Worked Problems in Nanobody Design Against a Streptococcus Protein

The target is UPF0342 protein HF992_08010 from Streptococcus, residues counted from the start of the chain shown: MSENIYDLANHLERAIRKLPEYEAVASAKKEIEQNPEAATLFKEYTDFQAELQGLMQTGQLPSQDLQDRMKELSQRLEANAIVSNYLVKQQQLSVYLSDIERIVFKPLQDLI

The starting design is a nanobody, numbered the same way, straight along its chain: QVKLEESGGGLVQAGGSLRLSCAASGSISSYNFMGWFRQAPGKEREFVADIKKNGLSAYYADSVKGRFTIYRDNYKNTVYLQMNSLKPEDTAVYYCNALPQFELPLYWGQGTQVTVSS

Co-folded model of the target and the binder:
């Protein structure tokens, strides 16, 4: 075997792309892209999540207005079957990738 | 539903160290970031540190840089704050927070008291 660590990493990347969980997320994303209402809502979700992450890293607490916007958007996400399905599939994939991540980073964890 | 439980607070003399822990329990297994804020009596809650999912991208408030270290264990969904060279000014209730990767609610713990005596 003459494969180096980067060849092994590329093999893992390809194997991840073949997971049923990966394919489920990819399919759900295409459904969002094919539905204008879902696509708009998904953009609102991603924009809001980026806003929240940026706010927290500047040391600011979410205002009451921001918290109210969060609740309203969450209710709309739950009500949209296409977007909520995508988010559920992403959570399922993340559980699987979490196990792979643990294995891959165990050598680093042993040195910390 | 998610529950954040902090631990590790207490009374310590200036110059001492404490390690805070915050474990996330519930149905969510992946968090985009986890972090810490603190609130001293009569003051607004302020940012201390956070760390992204990769466990390497950490950010710190200037007031704690070089003294505090944040790290996380994604398998346990737990974030830690190692606090060294503690000063009386670090006295506060320390709150854990977490943002799930695929949900919007930002979750907060109920806080753990850290008291640094001079």
């Amino acid at each position: 075997m003459s494969e180096n660590i980067y060849d092994l990493a590329n093999h893992l990347e390809r194997a991840i792309r073949k997971l049923p969980e990966y394919e489920a997320v990819a399919s759900a994303k295409k459904e969002i892209e094919q539905n204008p209402e879902a696509a708009t809502l998904f953009k609102e979700y991603t924009d809001f999540q980026a806003e929240l992450q940026g706010l927290m890293q500047t040391g600011q607490l979410p205002s009451q207005d921001l918290q109210d916007r969060m609740k309203e958007l969450s209710q709309r996400l739950e009500a949209n079957a296409i977007v909520s399905n995508y988010l559920v599939k992403q959570q399922q994939l993340s559980v699987y990738l979490s196990d792979i991540e643990r294995i891959v980073f165990k050598p680093l964890q042993d040195l910390i | 539903q998610v529950k954040l439980e902090e631990s590790g607070g207490g009374l310590v003399q200036a110059g001492g160290s404490l390690r805070l822990s915050c474990a996330a329990s519930g149905s969510i297994s992946s968090y985009n970031f986890m972090g810490w804020f603190r609130q001293a009596p009569g003051k607004e809650r302020e940012f201390v540190a956070d760390i992204k999912k990769n466990g390497l991208s950490a950010y710190y408030a200037d007031s704690v840089k070089g003294r505090f270290t944040i790290y996380r264990d994604n398998y346990k969904n737990t974030v830690y704050l190692q606090m060294n060279s503690l000063k009386p000014e670090d006295t506060a209730v320390y709150y854990c927070n977490a943002l799930p990767q695929f949900e919007l609610p930002l979750y907060w713990g109920q806080g753990t008291q850290v008291t640094v005596s001079s």

Everything below is computed: the structures are a model's predictions, and the model's own scoring of each interface, not a laboratory measurement, decides which design is called better.

Problem 1. The first round makes one change to the starting design, Gln101Arg, in the binder's CDR3 loop. A neutral amide gives way to a longer, positively charged side chain. Does it help?

Solution. It underperforms the incumbent in silico, so Gln101 stays. In the incumbent, the backbone of Gln101 hydrogen-bonds to the target's Tyr45 and Gln49. The arginine variant is not placed with confidence, so no new contacts can be read. Perhaps the bulkier, charged side chain is hard to fit here.

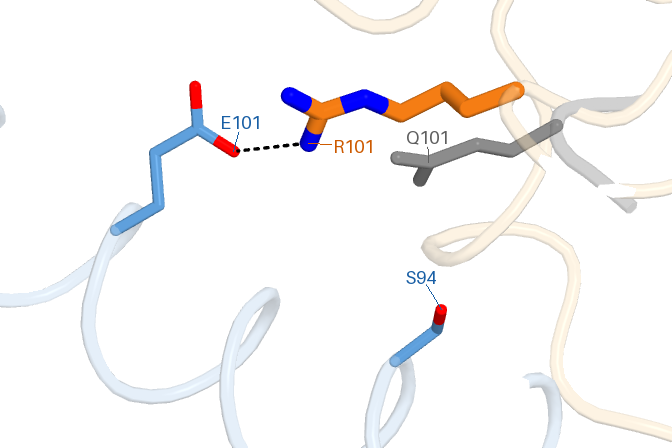
Close-up of Gln101Arg, with the old side chain gray, the new one orange, and the target's Ser94 and Glu101 blue. Each close-up shows one of several predicted models, with close polar atoms joined by dashes; the text follows the consensus of the predictions, so the two can differ.

Problem 2. Two neighbors in CDR1 change together: Ser29Asp and Ser30Lys. Two small neutral side chains become one acid and one base. What follows?

Solution. The pair underperforms in silico, and both serines are kept. They make only light contact with the target, Ser29 near Ser94 and Val95, Ser30 near Ser94. The model finds no dependable placement for the variant. Adding charge to a lightly touching edge may be unhelpful, but the round cannot say which change matters more.

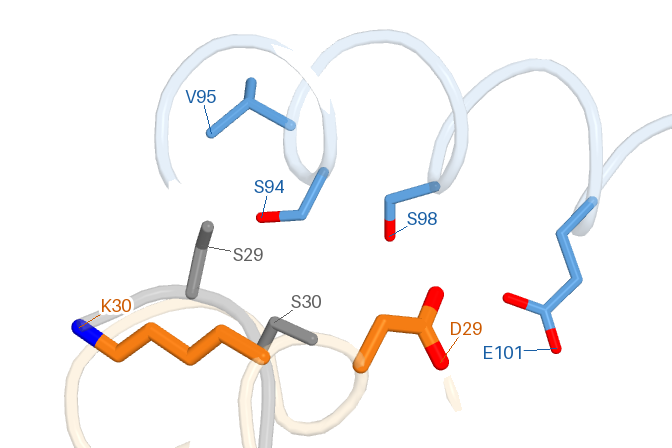
Close-up of Ser29Asp and Ser30Lys laid onto the earlier design's pose, with the target's Ser94, Val95, Ser98 and Glu101.

Problem 3. This round joins Lys53Ser in CDR2 with Phe102Leu in CDR3. One change removes a positive charge; the other swaps an aromatic ring for a smaller aliphatic side chain. Is the result better?

Solution. No: the double variant falls behind the incumbent in silico and is dropped. Lys53 forms a salt bridge with the target's Glu101, which serine, being uncharged, cannot replace. Phe102 lies against the target's Gln90 and Gln91. Either loss could contribute, and with the variant's pose uncertain the two cannot be separated.

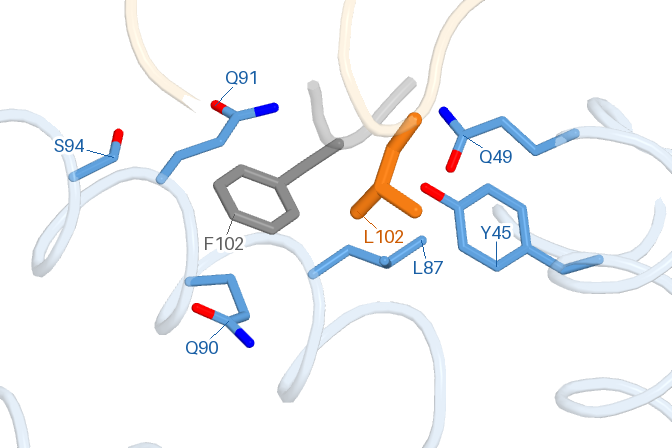
Close-up of Phe102Leu laid onto the earlier design's pose, with the target's Tyr45, Gln49, Leu87, Gln90, Gln91 and Ser94.

Problem 4. Two CDR3 positions change: Phe102Asp, aromatic to acidic, and Leu104Met, one hydrophobic side chain to another. How does the pair fare?

Solution. It underperforms in silico, leaving the incumbent in place. Phe102 rests on the target's Gln90 and Gln91, while Leu104 fills a greasy patch made by Tyr45, Phe48, Leu73 and Leu77. Aspartate gives up the ring's broad nonpolar surface, a plausible cost, but methionine's share is unknown because the new pose is unreliable.

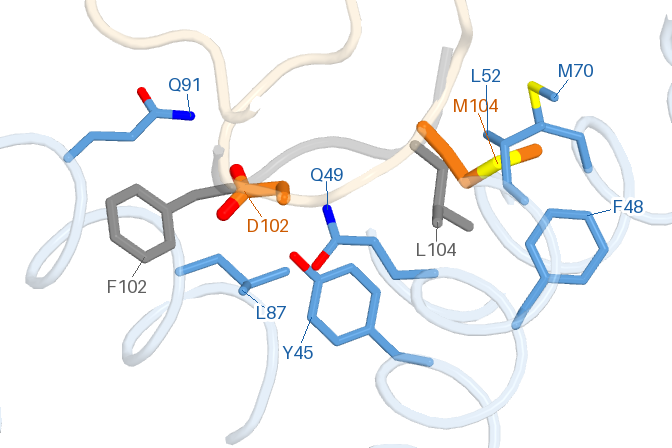
Close-up of Leu104Met and Phe102Asp laid onto the earlier design's pose, with the target's Tyr45, Phe48, Gln49, Leu52, Met70, Leu87 and Gln91.

Problem 5. Ser29Ala in CDR1 is combined with Glu103Pro in CDR3. The first removes a hydroxyl; the second replaces a flexible acid with a rigid ring. Which design comes out ahead?

Solution. The incumbent does; the variant underperforms in silico. Ser29 only grazes the target's Ser94 and Val95, whereas the backbone of Glu103 hydrogen-bonds to Gln49. Proline restricts the backbone and may disturb that bond. This remains a guess, since the changes came together and the variant's placement is not trustworthy.

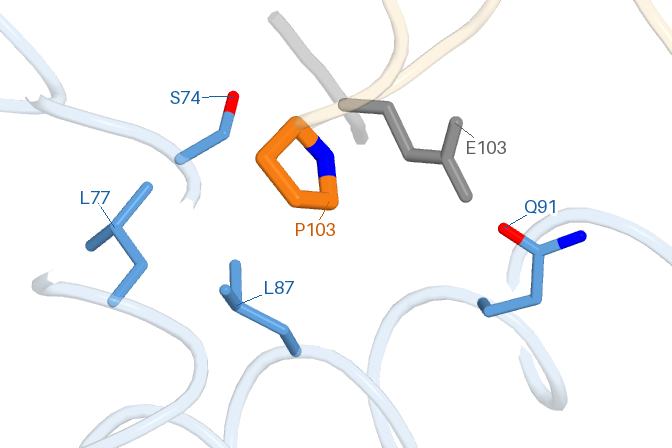
Close-up of Glu103Pro, with the target's Ser74, Leu77, Leu87 and Gln91.

Problem 6. Phe102Ile is tried alone in CDR3, keeping the position hydrophobic but not aromatic. Is that enough?

Solution. Apparently not, as the change underperforms in silico and Phe102 remains. The incumbent's ring packs against the target's Gln90 and Gln91; isoleucine yields no confident arrangement to compare. A flat aromatic surface may suit these side chains better than a branched aliphatic one, which would also fit the poor results of the two pairs containing leucine or aspartate here.

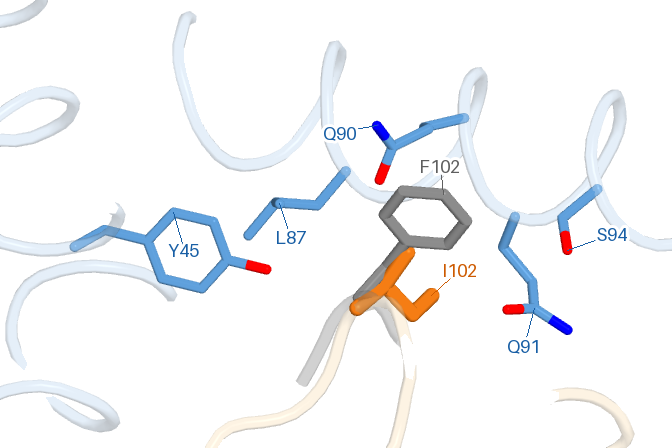
Close-up of Phe102Ile, with the target's Tyr45, Leu87, Gln90, Gln91 and Ser94.

Problem 7. Near the end of CDR3, Leu106Arg puts a long charged side chain where a hydrophobic one sat. What does the model make of it?

Solution. The arginine variant underperforms in silico, and the leucine is retained. Leu106 packs on the target's Met56 and Pro62, both nonpolar. A positive charge is a poor match for such surroundings, the likely reason for the decline, though the variant's own pose is too uncertain to confirm it.

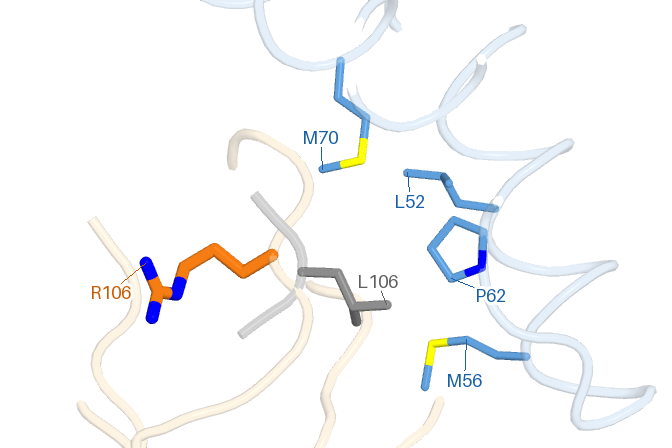
Close-up of Leu106Arg, with the target's Leu52, Met56, Pro62 and Met70.

Problem 8. Phe33Leu in CDR1 and Leu99Ile in CDR3 are made together. Both positions stay hydrophobic, but one loses its ring and the other changes shape. Do they improve the design?

Solution. They underperform in silico and are not adopted. Phe33 covers the target's Gln53 and Met56; Leu99 lies on Leu52 and Gln53. Hydrophobicity is preserved, so shape or size may be what counts. No settled pose emerges, and neither change can be blamed alone.

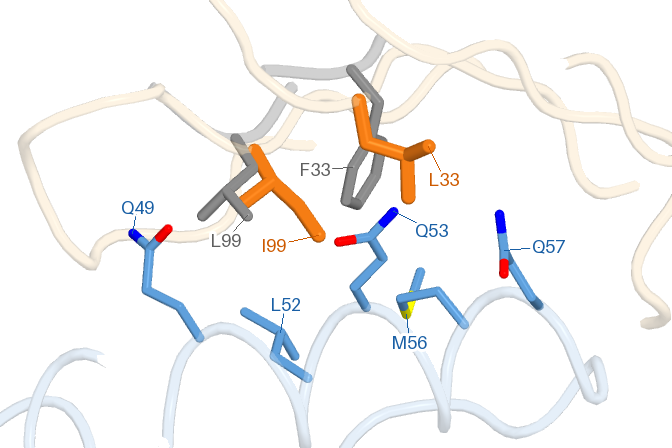
Close-up of Leu99Ile and Phe33Leu, with the target's Gln49, Leu52, Gln53, Met56 and Gln57.

Problem 9. Lys53Arg in CDR2 keeps a positive charge, while Pro100Ala in CDR3 loosens the backbone. Does this gentler-looking pair succeed?

Solution. It too underperforms in silico, so the starting design is still the incumbent. Lys53 pairs with the target's Glu101, and Pro100 touches Gln49 lightly. Since arginine keeps the charge, charge loss cannot explain the result. The contacts leave the cause open, as the variant has no reliable pose.

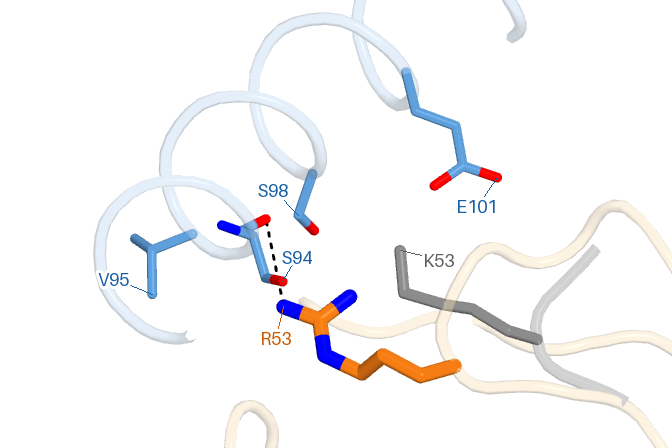
Close-up of Lys53Arg, with the target's Ser94, Val95, Ser98 and Glu101.

Problem 10. Asn54Ile in CDR2 replaces a polar side chain with a hydrophobic one, and Pro105Glu in CDR3 replaces a rigid ring with an acid. Where does the pair land?

Solution. It outperforms the incumbent in silico by a wide margin and becomes the new incumbent. Yet neither site gains much: residue 54 has no steady target contact before or after, and residue 105 goes from grazing Met70 and Ser74 to grazing Met70 alone. Elsewhere, Phe47 now packs on the target's Met56 and Gln57, and Asp50 hydrogen-bonds to Gln53, while the backbone bond from Glu103 to Gln49 disappears. The improvement may come through this rearrangement; credit cannot be divided.

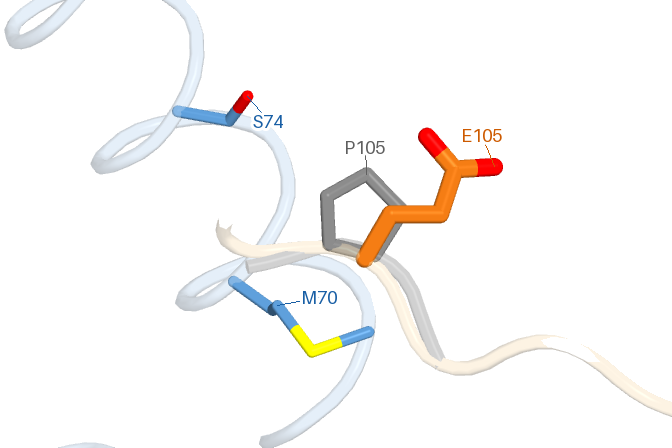
Close-up of Pro105Glu, with the target's Met70 and Ser74.

Problem 11. On the new incumbent, Leu104Gln swaps a hydrophobic CDR3 side chain for a polar one of similar length. Can the position tolerate it?

Solution. Not well: the change underperforms in silico and is set aside. Glutamine touches the same target residues as leucine did, Tyr45, Phe48, Met70, Leu73 and Leu77. The number of neighbors is therefore not the issue; a polar amide among mostly nonpolar side chains probably is. Lys52 also loses its contacts with Gln53.

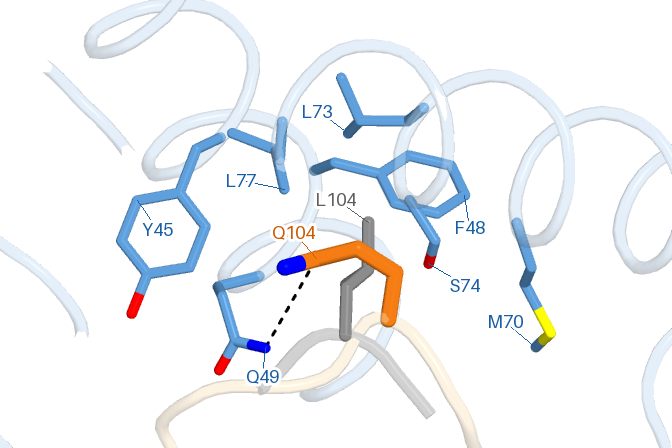
Close-up of Leu104Gln, with the target's Tyr45, Phe48, Gln49, Met70, Leu73, Ser74 and Leu77.

Problem 12. Glu103Pro returns, this time alone and on the current incumbent. Does the new setting alter the answer?

Solution. It does. The change outperforms in silico by a large margin and is carried forward. Glu103 was only brushing the target's Tyr45, and proline only brushes Ser74. Around it, Phe33 reaches Leu52, Tyr75 reaches Asp99, and Gln101 exchanges a backbone hydrogen bond to Gln49 for a hydrogen bond to Tyr45. Because residue 103 had already lost its own backbone bond to Gln49, proline's rigidity may now cost less.

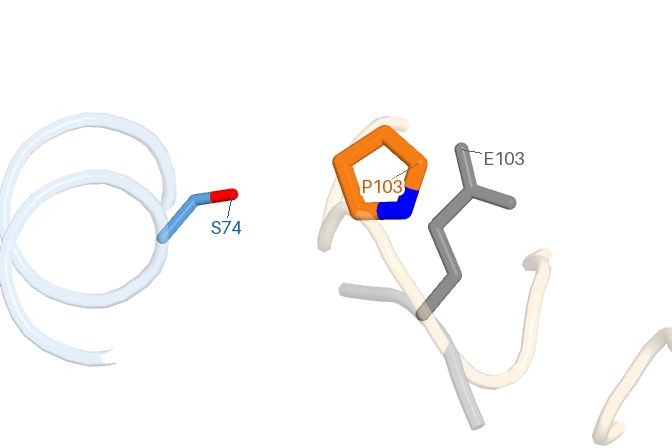
Close-up of Glu103Pro, with the target's Ser74.

Problem 13. Pro100Ser and Gln101Arg are introduced together in CDR3, bringing back an arginine already tried at 101. Is it still a poor choice?

Solution. Not in this company: the pair outperforms in silico, a clear gain, and becomes the incumbent. Arg101 keeps its backbone hydrogen bond to the target's Tyr45 and adds a hydrogen bond to Gln90, while Ser100 has no steady contact. Asn32 now hydrogen-bonds to Gln49, and the binder's Arg72 forms a salt bridge with Glu101. Arginine's long polar side chain plausibly helps, but serine's part is not isolated.

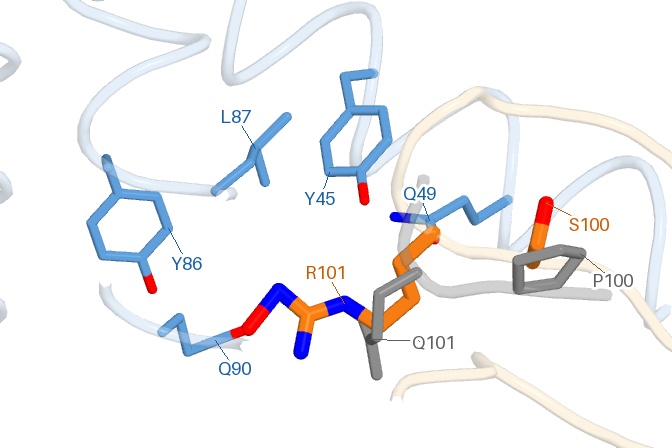
Close-up of Gln101Arg and Pro100Ser, with the target's Tyr45, Gln49, Tyr86, Leu87 and Gln90.

Problem 14. In CDR2, Asp50Thr replaces an acid with a smaller, neutral side chain. What is the effect?

Solution. A severe one: the variant underperforms in silico by a wide margin, and Asp50 stays. The aspartate hydrogen-bonds to the target's Gln53 and Gln57 and packs on both. Threonine keeps only packing on Gln57. Losing those polar links is the likeliest explanation for the drop.

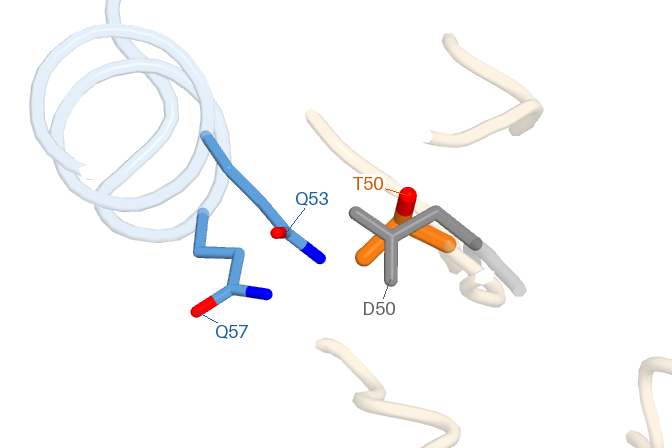
Close-up of Asp50Thr, with the target's Gln53 and Gln57.

Problem 15. Phe33His in CDR1 and Leu106Ala in CDR3 are combined, making one site more polar and the other smaller. Does the interface hold?

Solution. The pair underperforms in silico, and heavily, so it is rejected. Phe33 packs on the target's Gln53 and Met56; Leu106 packs on Met56, Pro62 and Met70. Reduced nonpolar contact may explain the fall, but the variant is not confidently placed and the two contributions stay tangled.

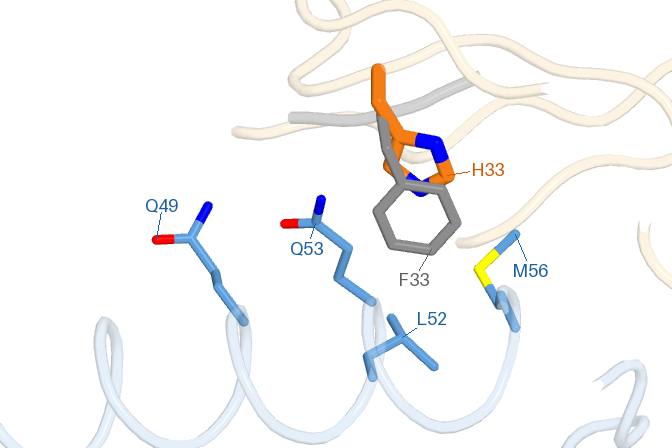
Close-up of Phe33His, with the target's Gln49, Leu52, Gln53 and Met56.

Problem 16. Ser30Thr adds a methyl group in CDR1 and keeps the hydroxyl. Does so small a change register?

Solution. Hardly: it performs on a par with the incumbent in silico, and the incumbent is kept. Serine packs on the target's Gln91, while threonine touches Gln91 and Ser94 lightly. The close similarity of the two side chains fits the near-tie.

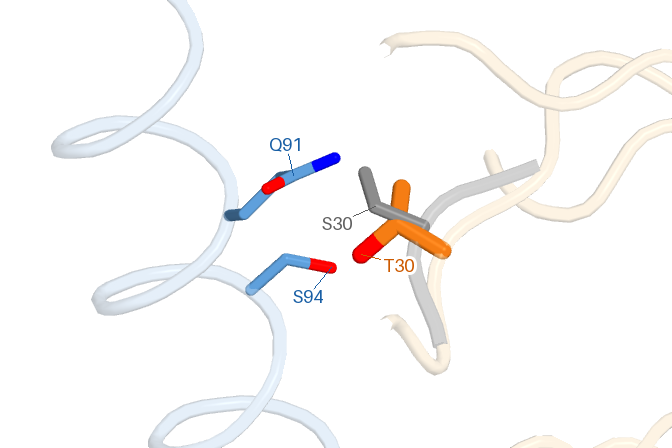
Close-up of Ser30Thr, with the target's Gln91 and Ser94.

Problem 17. Ser27Asn in CDR1 accompanies Leu99Phe in CDR3, which trades an aliphatic side chain for a larger aromatic one. Is bigger better?

Solution. No, the pair underperforms in silico and is not kept. Leu99 packs on the target's Gln49 and Leu52; phenylalanine also reaches Phe48 and Met70. Residue 27 merely shifts from brushing Gln91 to brushing Val95. The added contacts do not explain the poorer result, nor can the two changes be separated.

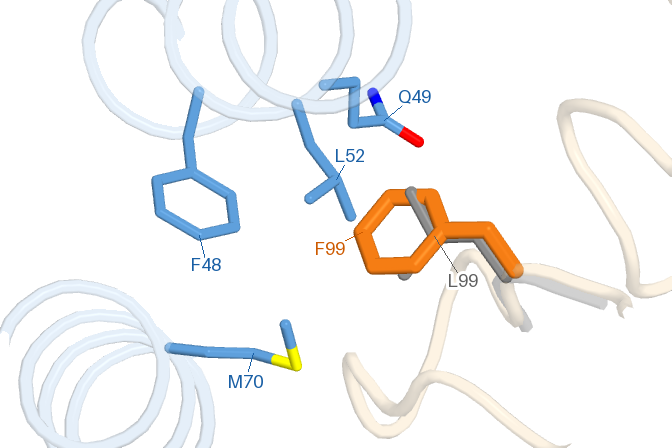
Close-up of Leu99Phe, with the target's Phe48, Gln49, Leu52 and Met70.

The best design overall is the incumbent from round 13, carrying Asn54Ile, Pro100Ser, Gln101Arg, Glu103Pro and Pro105Glu, and predicted to be far better than the start: QVKLEESGGGLVQAGGSLRLSCAASGSISSYNFMGWFRQAPGKEREFVADIKKIGLSAYYADSVKGRFTIYRDNYKNTVYLQMNSLKPEDTAVYYCNALSRFPLELYWGQGTQVTVSS

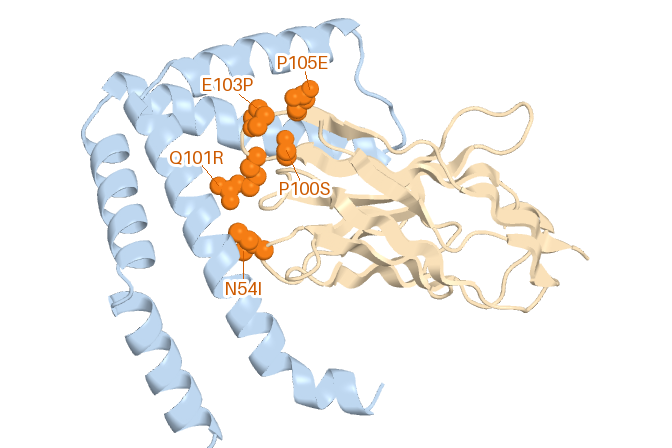
The whole final complex, with the target pale blue, the binder pale orange, and the side chains that differ from the start shown as orange spheres.

What does this target want from a binder? The predictions favor a hydrophobic side chain at 104, set among the target's Tyr45, Phe48, Met70, Leu73 and Leu77, and a leucine at 106 against Met56, Pro62 and Met70. Glutamine at 104 and arginine at 106 each did worse alone. At 102 they favor phenylalanine, which in the final model lies near Leu77, Leu87 and Val88; isoleucine alone did worse. Phe33 and Leu99 also look worth keeping, though their replacements were tested only in pairs.

Polar partners matter too. Asp50 should stay to engage Gln53 and Gln57. Arginine at 101 can reach Gln90, but it did worse in the starting design and better only later, alongside Ser100. Proline at 103 is favored alone in the improved setting, not in its earlier pairing with Ala29. Isoleucine at 54 and glutamate at 105 are favored as a pair, without a clear contact reason. Ser30 tolerates threonine. Above all, avoid polar or charged side chains in the nonpolar patch, and retest a change when its surroundings shift.